# Substitutions in a minibinder against isopentenyl-diphosphate delta-isomerase

The target is isopentenyl-diphosphate delta-isomerase from Bacteria candidate phyla.

Target sequence: MSEQIVIVNEQDEIVGLEAKARCHLGDGILHRAITIFIFNDQGEILLTRRSAPKMLWPNFWDTSCSTHVHQTETYEQAGERRLKEELGFSCKLEFISKFQYQVKYKDIGSENEICTLLMGHYDGNINPNPSEVSDCKWVSVQQLAGEINNVDITPWLKIAFEEYLAHITEPNKAGM

Starting binder sequence: MSRLLRFVRRIMRRYGLSAPSINFRRYRSASNDRYRAYLLPDPDTGSFTVVIVDRETNDIYAETVSADDEEEQ

Computed backbone of the complex, before any changes:
């Protein structure tokens, strides 16, 4: 049986389950996902490079971790599960924002997602799963801002990065 | 540093962002119909990074201005 993921309408209301593979065919079926920025003690963001066997955006630089949400998971549970699977660690995750996108990869498939951005902290050893992740690096926020147009990156990494920038620059945070 | 803030304002004006819309005590962002700007201070170096997002293309540009350097290209 193929992996089942949660599909939603434009209001982020659950409308059912669907096979993951089918959700990514054509223009894509709208589904729930998460993406994660992990920060170390120096405040750098962990980036990962998608491995060559990945069907969509192979060899592109991505956030620390992205995954789909299963029927019985919270967003944080999905994030903790996938961090362990792809990078060999888990950490506590904090909600940052939610955003939507539909993007196509050549004539191969699409991502069509309501995506939740989570943030976490980890400063230990990383053990990447080579079937998913071919490379990792730590970059400062300023370095990422200066380099983001000069490398092959996933579309959602650009979106998630701006969501993060908006979060840390919101007016209410200055007034705490 | 007033010189550093003048340089930040010059960058912002290049993208059509009004200097009065930036209040460093309350806001570290500004926007218009095409661009959004984020101001990222680095207290360790005393510099600022101005991040500009083109809202039509999603391209992101950054310029860093340090206390030791009046111009950065």
């Amino acid at each position: 049986m193929s992996e089942q993921i949660v599909i939603v309408n434009e209001q982020d209301e659950i409308v059912g389950l669907e096979a993951k593979a089918r959700c990514h065919l054509g223009d894509g079926i709208l589904h729930r996902a998460i993406t994660i920025f992990i920060f170390n003690d120096q405040g750098e963001i962990l980036l990962t490079r998608r491995s060559a066997p990945k069907m969509l955006w192979p060899n592109f630089w991505d956030t620390s971790c992205s995954t789909h949400v299963h029927q019985t998971e919270t967003y944080e549970q999905a994030g903790e599960r996938r961090l362990k699977e792809e990078l060999g660690f888990s950490c506590k995750l904090e909600f940052i924002s939610k955003f939507q996108y539909q993007v196509k990869y050549k004539d191969i498939g699409s991502e069509n997602e309501i995506c939740t951005l989570l943030m976490g902290h980890y400063d230990g050893n990383i053990n990447p799963n080579p079937s998913e992740v071919s490379d990792c690096k730590w970059v400062s926020v300023q370095q990422l801002a200066g380099e983001i147009n000069n490398v092959d990156i996933t579309p959602w990494l650009k979106i998630a990065f701006e969501e993060y920038l908006a979060h840390i620059t919101e007016p209410n945070k200055a007034g705490m | 540093m007033s010189r550093l803030l003048r340089f930040v304002r010059r960058i912002m004006r290049r993208y059509g962002l009004s200097a009065p819309s930036i209040n460093f005590r309350r806001y570290r962002s500004a926007s218009n119909d095409r661009y959004r700007a984020y101001l990222l201070p680095d207290p360790d170096t005393g510099s600022f990074t101005v991040v500009i997002v083109d809202r039509e293309t999603n391209d992101i540009y950054a310029e860093t201005v340090s206390a030791d350097d009046e111009e950065e290209q």

All structures and binding outcomes described here are predicted from models of the complex, not measured.

## The binder's third and fourth strands and an outer loop

The first candidate changes binder Arg26 to Lys in a loop and Thr49 to Arg in strand 3. Predicted binding is greatly impaired relative to the starting design. Arg26 has no steady target contact, while Thr49 packs against target Gln142. The variant yields no reliable bound structure, so contacts cannot show which substitution is responsible.

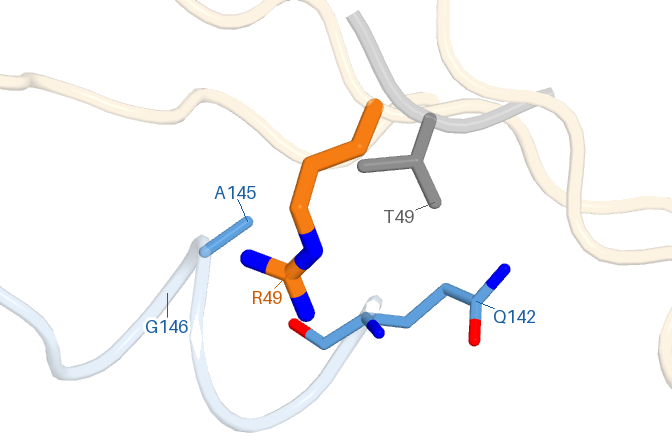
Thr49 to Arg near target Gln142, Ala145 and Gly146, with the old side chain gray, the new one orange and target residues blue. Each close-up shows one of several predicted models, with close polar atoms joined by dashes; the description keeps to bonds found in a majority of the models.

For Asp59 to Glu in binder strand 4, the prediction is no difference. The longer acid gives up a salt bridge with target Lys158 and rests against target Asn149. Binder Asn58 gains a backbone hydrogen bond to that lysine, possibly offsetting the loss.

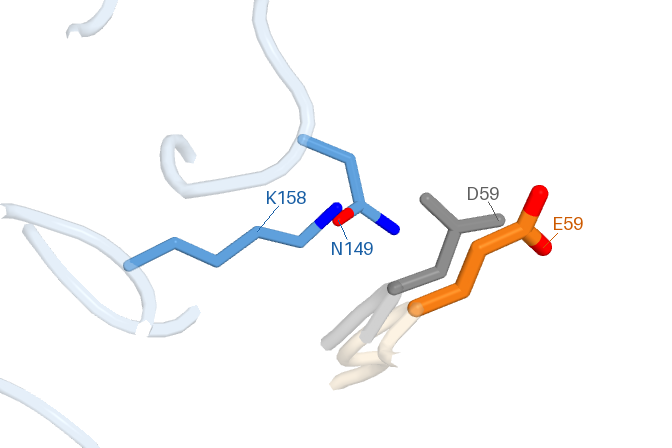
Asp59 to Glu, with target Asn149 and Lys158.

The binder bearing Tyr27 to Pro, in the loop, is predicted to outperform the starting design and becomes the current lead. The tyrosine makes no lasting contact, whereas proline packs against target Ile168. Binder Ser29 also meets target Thr169, and binder Asn58 forms a backbone hydrogen bond to target Lys158. Proline's rigid, nonpolar ring may hold the loop against the target helix.

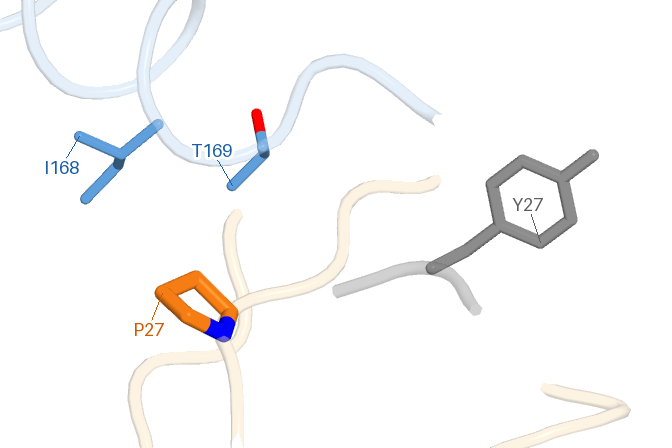
Tyr27 to Pro near target Ile168 and Thr169, with the old binder laid onto the new pose.

With Asn58 to Arg and Ile60 to Met in binder strand 4, binding is expected to increase, and both are carried forward. Arg58 keeps the backbone bond to target Lys158 and adds a salt bridge with target Glu162. Met60 retains packing on target Ile148 and a backbone hydrogen bond to target Asn149, while trading target Lys158 for Phe161 and Glu162. Either charge pairing or methionine's flexible reach could account for the gain.

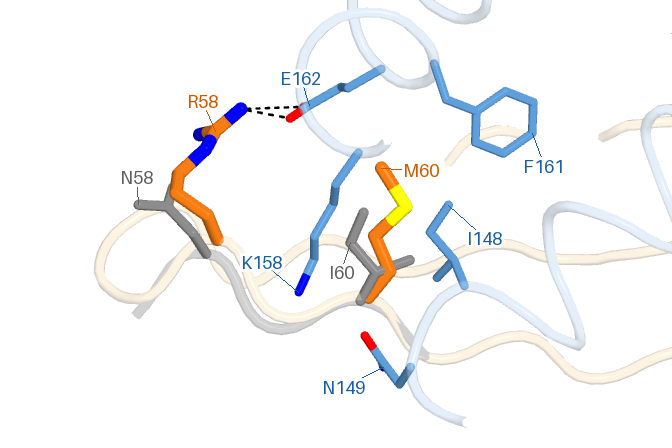
Asn58 to Arg and Ile60 to Met, with target Ile148, Asn149, Lys158, Phe161 and Glu162.

## Strand 2 and the loop facing the target's last helix

Leu40 to Pro in binder strand 2 is expected to weaken binding greatly. Both residues touch target Leu165, but binder Pro27 and Ser29 lose target Ile168 and Thr169, and new contacts elsewhere do not compensate. Proline lacks a backbone amide hydrogen and may distort the strand.

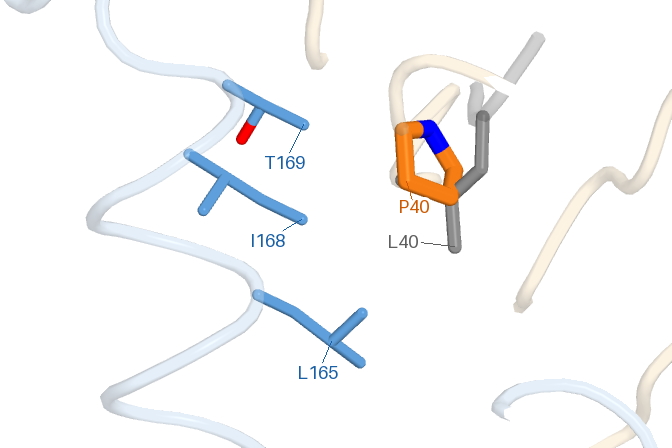
Leu40 to Pro near target Leu165, Ile168 and Thr169, with the old binder laid onto the new pose.

Predicted binding is severely impaired with Tyr38 to Pro in binder strand 2 and Val51 to Ile in strand 3. Tyr38 hydrogen-bonds to target Glu162 and covers that residue, Leu165, Ala166 and Thr169; proline reaches only Leu165. Ile51 firms up marginal contacts with target Ala145 and Leu165. Loss of the broad ring is the likelier cause, though it is not isolated here.

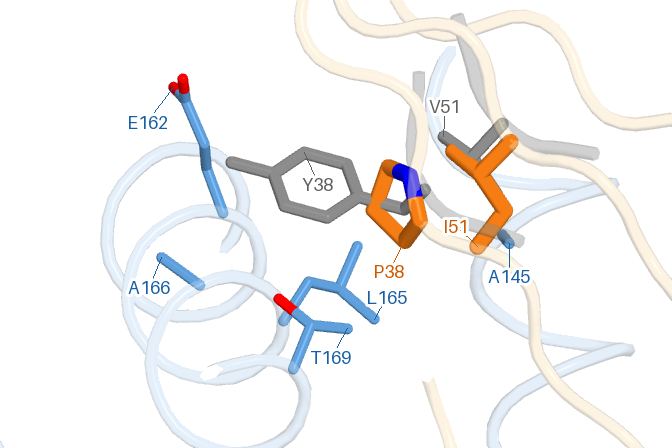
Tyr38 to Pro and Val51 to Ile, with target Ala145, Glu162, Leu165, Ala166 and Thr169.

For binder Tyr38 to Arg with Arg58 to Lys, the predicted call is far worse. Arg38 forms salt bridges with target Glu162 and Glu170, hydrogen-bonds to target Thr169 and keeps most of the packing. However, Lys58 lacks the salt bridge to target Glu162, and binder Ser29 and Val53 lose their contacts. Added polar bonds apparently cannot make up for the combined changes.

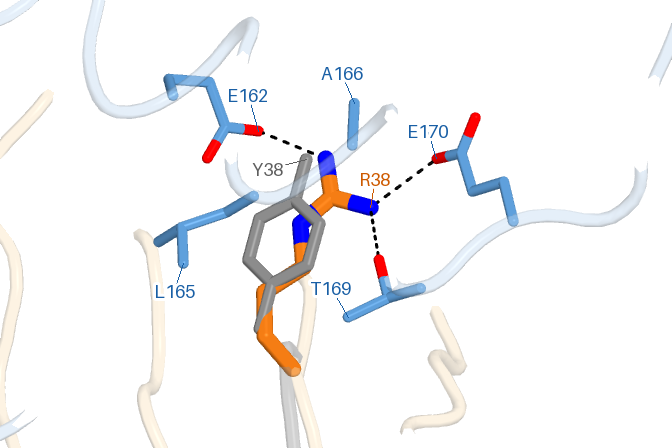
Tyr38 to Arg, with target Glu162, Leu165, Ala166, Thr169 and Glu170.

The binder bearing Pro27 to Phe is predicted to underperform the current lead. Like the original tyrosine, phenylalanine finds no steady partner, so the contact with target Ile168 disappears. Binder Arg28 replaces Ser29 against target Thr169, suggesting that the loop settles differently without proline.

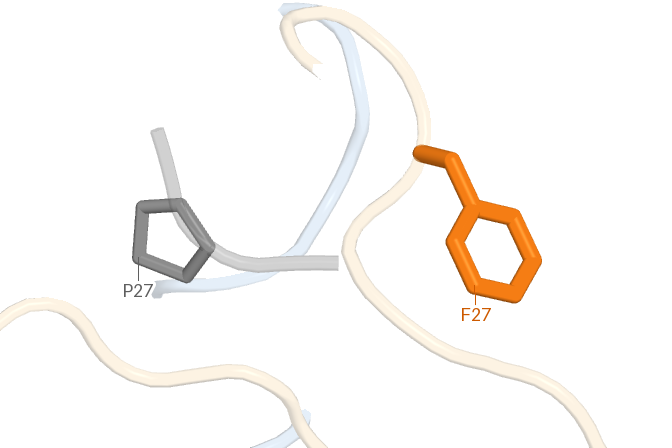
Pro27 to Phe, with the old binder laid onto the new pose and no target residue close enough to draw.

With binder Pro27 to Gln and Leu40 to Thr, binding is expected to fall sharply. Gln27 loses target Ile168, and the smaller, more polar Thr40 moves from target Leu165 to Ile168. The binder shifts, pulling its Ala62 off target Ala145. Two nonpolar contacts change together, so neither substitution can be singled out.

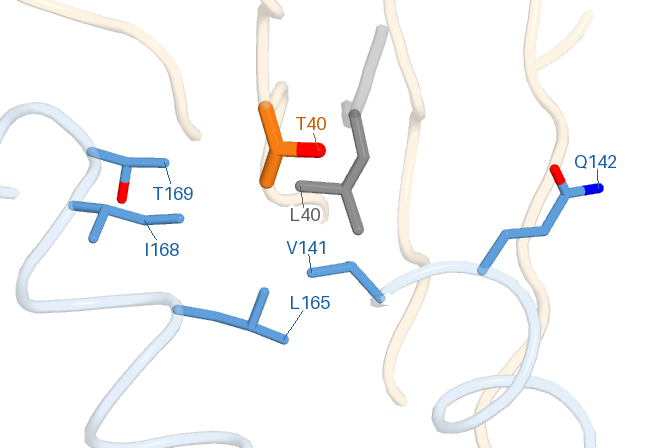
Leu40 to Thr, with target Val141, Gln142, Leu165, Ile168 and Thr169.

## Strands 1 and 4 at the edges of the interface

Arg28 to Gln in binder strand 1, together with Ala62 to Val in strand 4, is expected to improve binding, and this candidate becomes the current lead. Residue 28 only grazes target Thr169 in either form, while residue 62 stays on target Ala145. Binder Met60 trades target Phe161 for Lys158, and binder Tyr38 loses target Thr169. Valine favors strands and may fit more snugly against the small alanine, but the contacts do not clearly explain the gain.

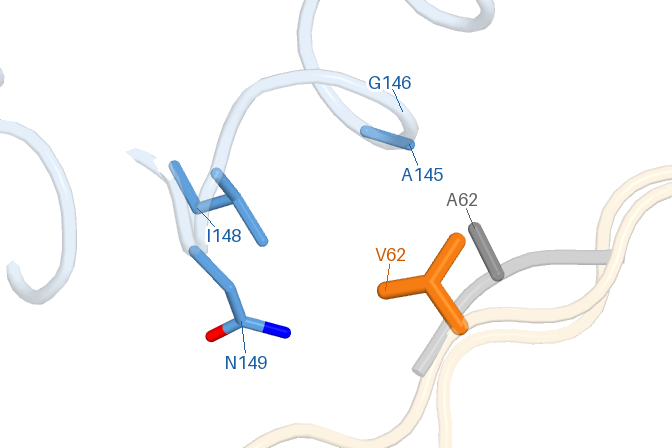
Ala62 to Val, with target Ala145, Gly146, Ile148 and Asn149.

Predicted binding is unchanged with Arg26 to Phe in the binder loop and Ser29 to Asn in strand 1. Residue 26 loses a glancing contact with target Ala174. Asn29 keeps serine's packing on target Thr169 and adds hydrogen bonds to it, including one to its backbone. Such peripheral bonds may merely replace bonds to water.

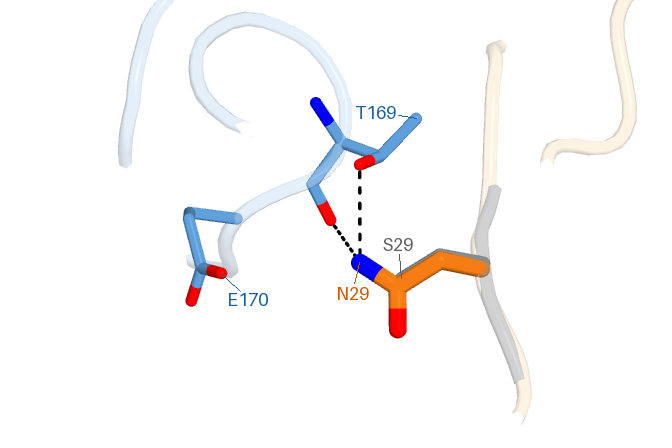
Ser29 to Asn, with target Thr169 and Glu170.

## Strand 2 and positions away from the target

For Arg25 to Asn in the binder loop with Tyr38 to Phe, the prediction is no difference. Residue 25 engages the target in neither form. Phe38 loses the hydrogen bond to target Glu162 but packs against that residue, Leu165, Ala166 and Thr169, suggesting that the ring matters more than the hydroxyl.

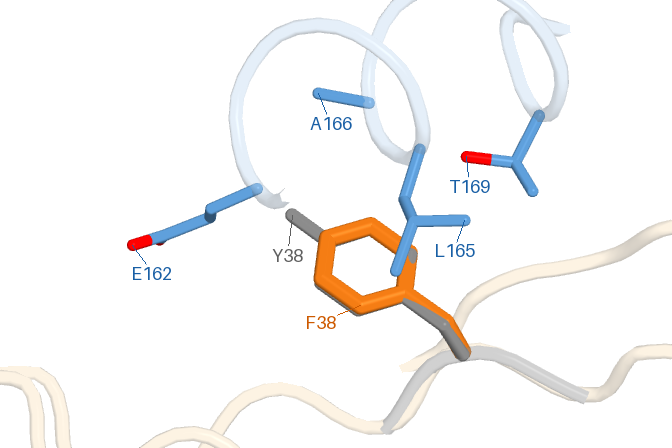
Tyr38 to Phe, with target Glu162, Leu165, Ala166 and Thr169.

The binder bearing Arg34 to Asp is predicted to perform like the current lead. This loop position has no steady target contact before or after, which probably explains why reversing its charge is tolerated.

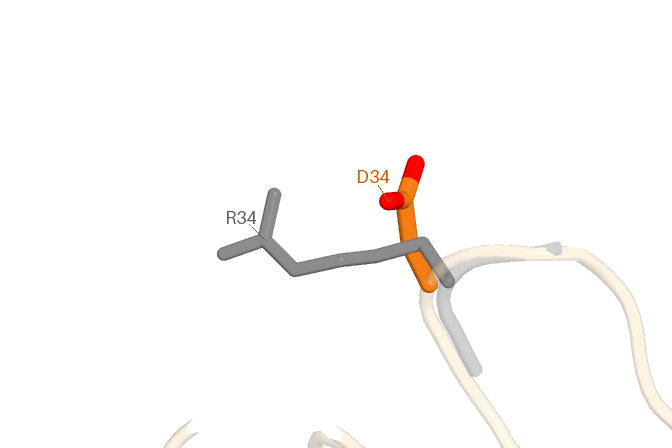
Arg34 to Asp, with no target residue close enough to draw.

With binder Leu40 to Lys and Arg58 to Lys, binding is expected to decrease greatly. Lys40 leaves target Leu165 for Val141 and Ile168, bringing a charge to a nonpolar surface. Lys58 makes a backbone hydrogen bond to target Lys158 but loses the salt bridge with target Glu162. Binder Pro41 and Asp42 also release target Gln142. Both substitutions could contribute.

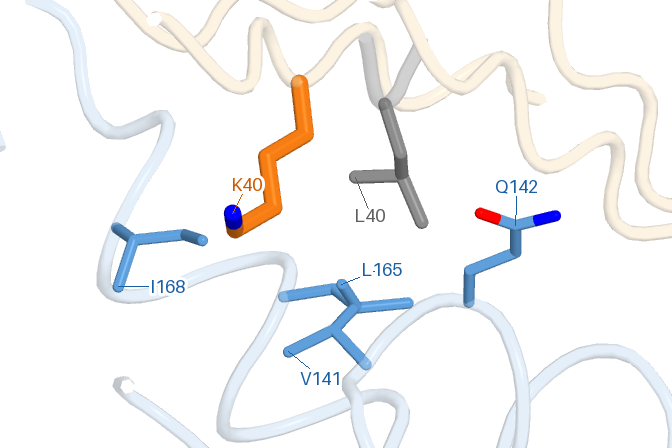
Leu40 to Lys, with target Val141, Gln142, Leu165 and Ile168.

Tyr38 to Glu with Asp42 to Val, both in binder strand 2, is expected to weaken binding severely. The original residues lie against target Glu162, Leu165 and Ala166, and against target Gln142, respectively. No dependable complex emerges for the variant, so repulsion between binder Glu38 and target Glu162 is only a possible explanation.

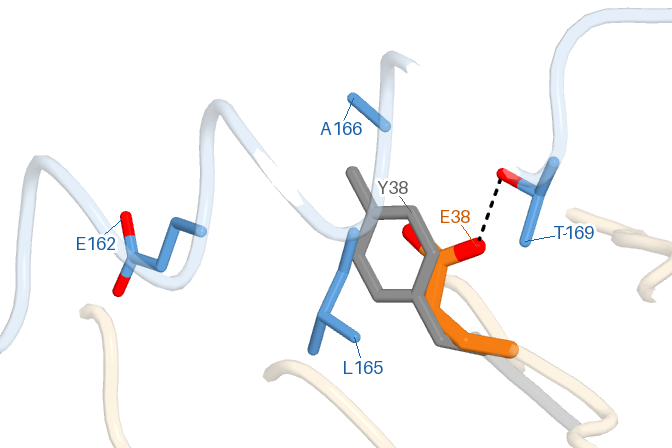
Tyr38 to Glu, with target Glu162, Leu165, Ala166 and Thr169.

Predicted binding is greatly impaired by binder Tyr38 to Ser alone. Serine touches only target Leu165, losing both the hydrogen bond and the packing on target Glu162 and Ala166. A hydroxyl on a short side chain appears to be no substitute for the ring.

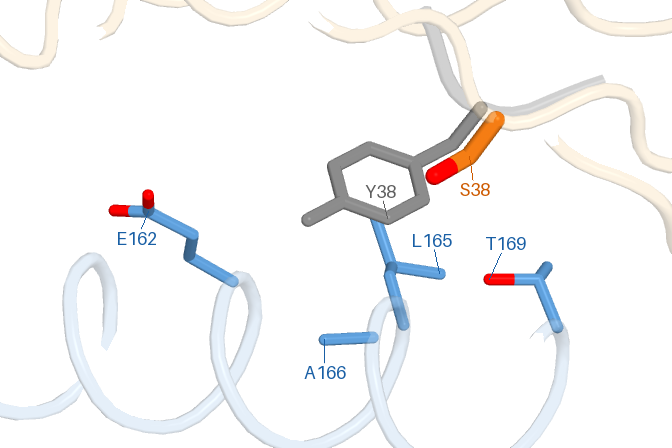
Tyr38 to Ser, with target Glu162, Leu165, Ala166 and Thr169.

For Met12 to Leu in binder helix 1 with Tyr38 to Phe, the predicted call is no difference. Neither side chain at position 12 holds a target contact. Phe38 again covers target Glu162, Leu165 and Ala166 without the hydrogen bond, supporting a role based mainly on packing.

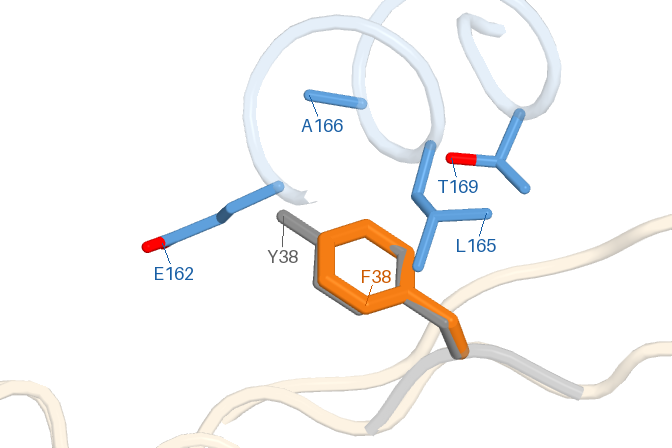
Tyr38 to Phe, with target Glu162, Leu165, Ala166 and Thr169.

## The complete interface

The best design carries Tyr27 to Pro, Arg28 to Gln, Asn58 to Arg, Ile60 to Met and Ala62 to Val. It is predicted to bind far better than the starting design, with a confidently modeled interface.

Final binder sequence: MSRLLRFVRRIMRRYGLSAPSINFRRPQSASNDRYRAYLLPDPDTGSFTVVIVDRETRDMYVETVSADDEEEQ

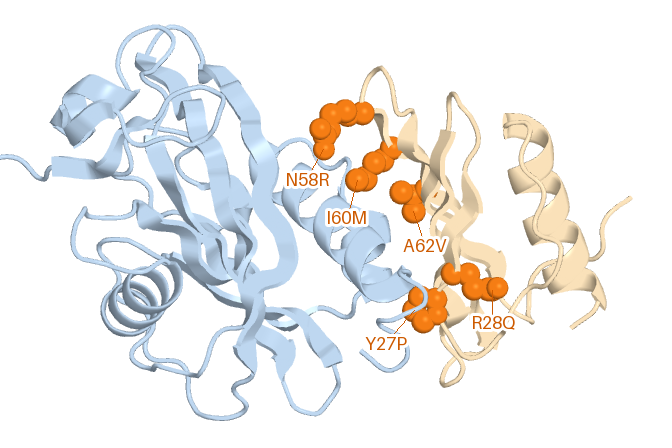
The whole final complex, with the target pale blue, the binder pale orange and side chains that differ from the start as orange spheres.

The predictions favor a binder sheet that lays nonpolar side chains across two target helices. Binder position 38 calls for an aromatic ring, Tyr or Phe, over target Glu162, Leu165 and Ala166. Position 40 does best as leucine against target Leu165, and position 27 as proline against target Ile168. Binder Val51 and Val53 complete this packing, while binder Pro41 and Asp42 meet target Gln142.

In binder strand 4, the favored combination is Arg58 paired with target Glu162, Met60 against target Ile148 and Val62 against target Ala145, although each arrives alongside another substitution. The models argue against proline at binder positions 38 and 40, small side chains at 38 and bulky aromatics at 27. Charged residues at 38 or 40, Thr40, Arg49 and Lys58 also warrant caution, but appear only in paired substitutions. Extra hydrogen bonds at the rim and changes away from the target bring no predicted benefit.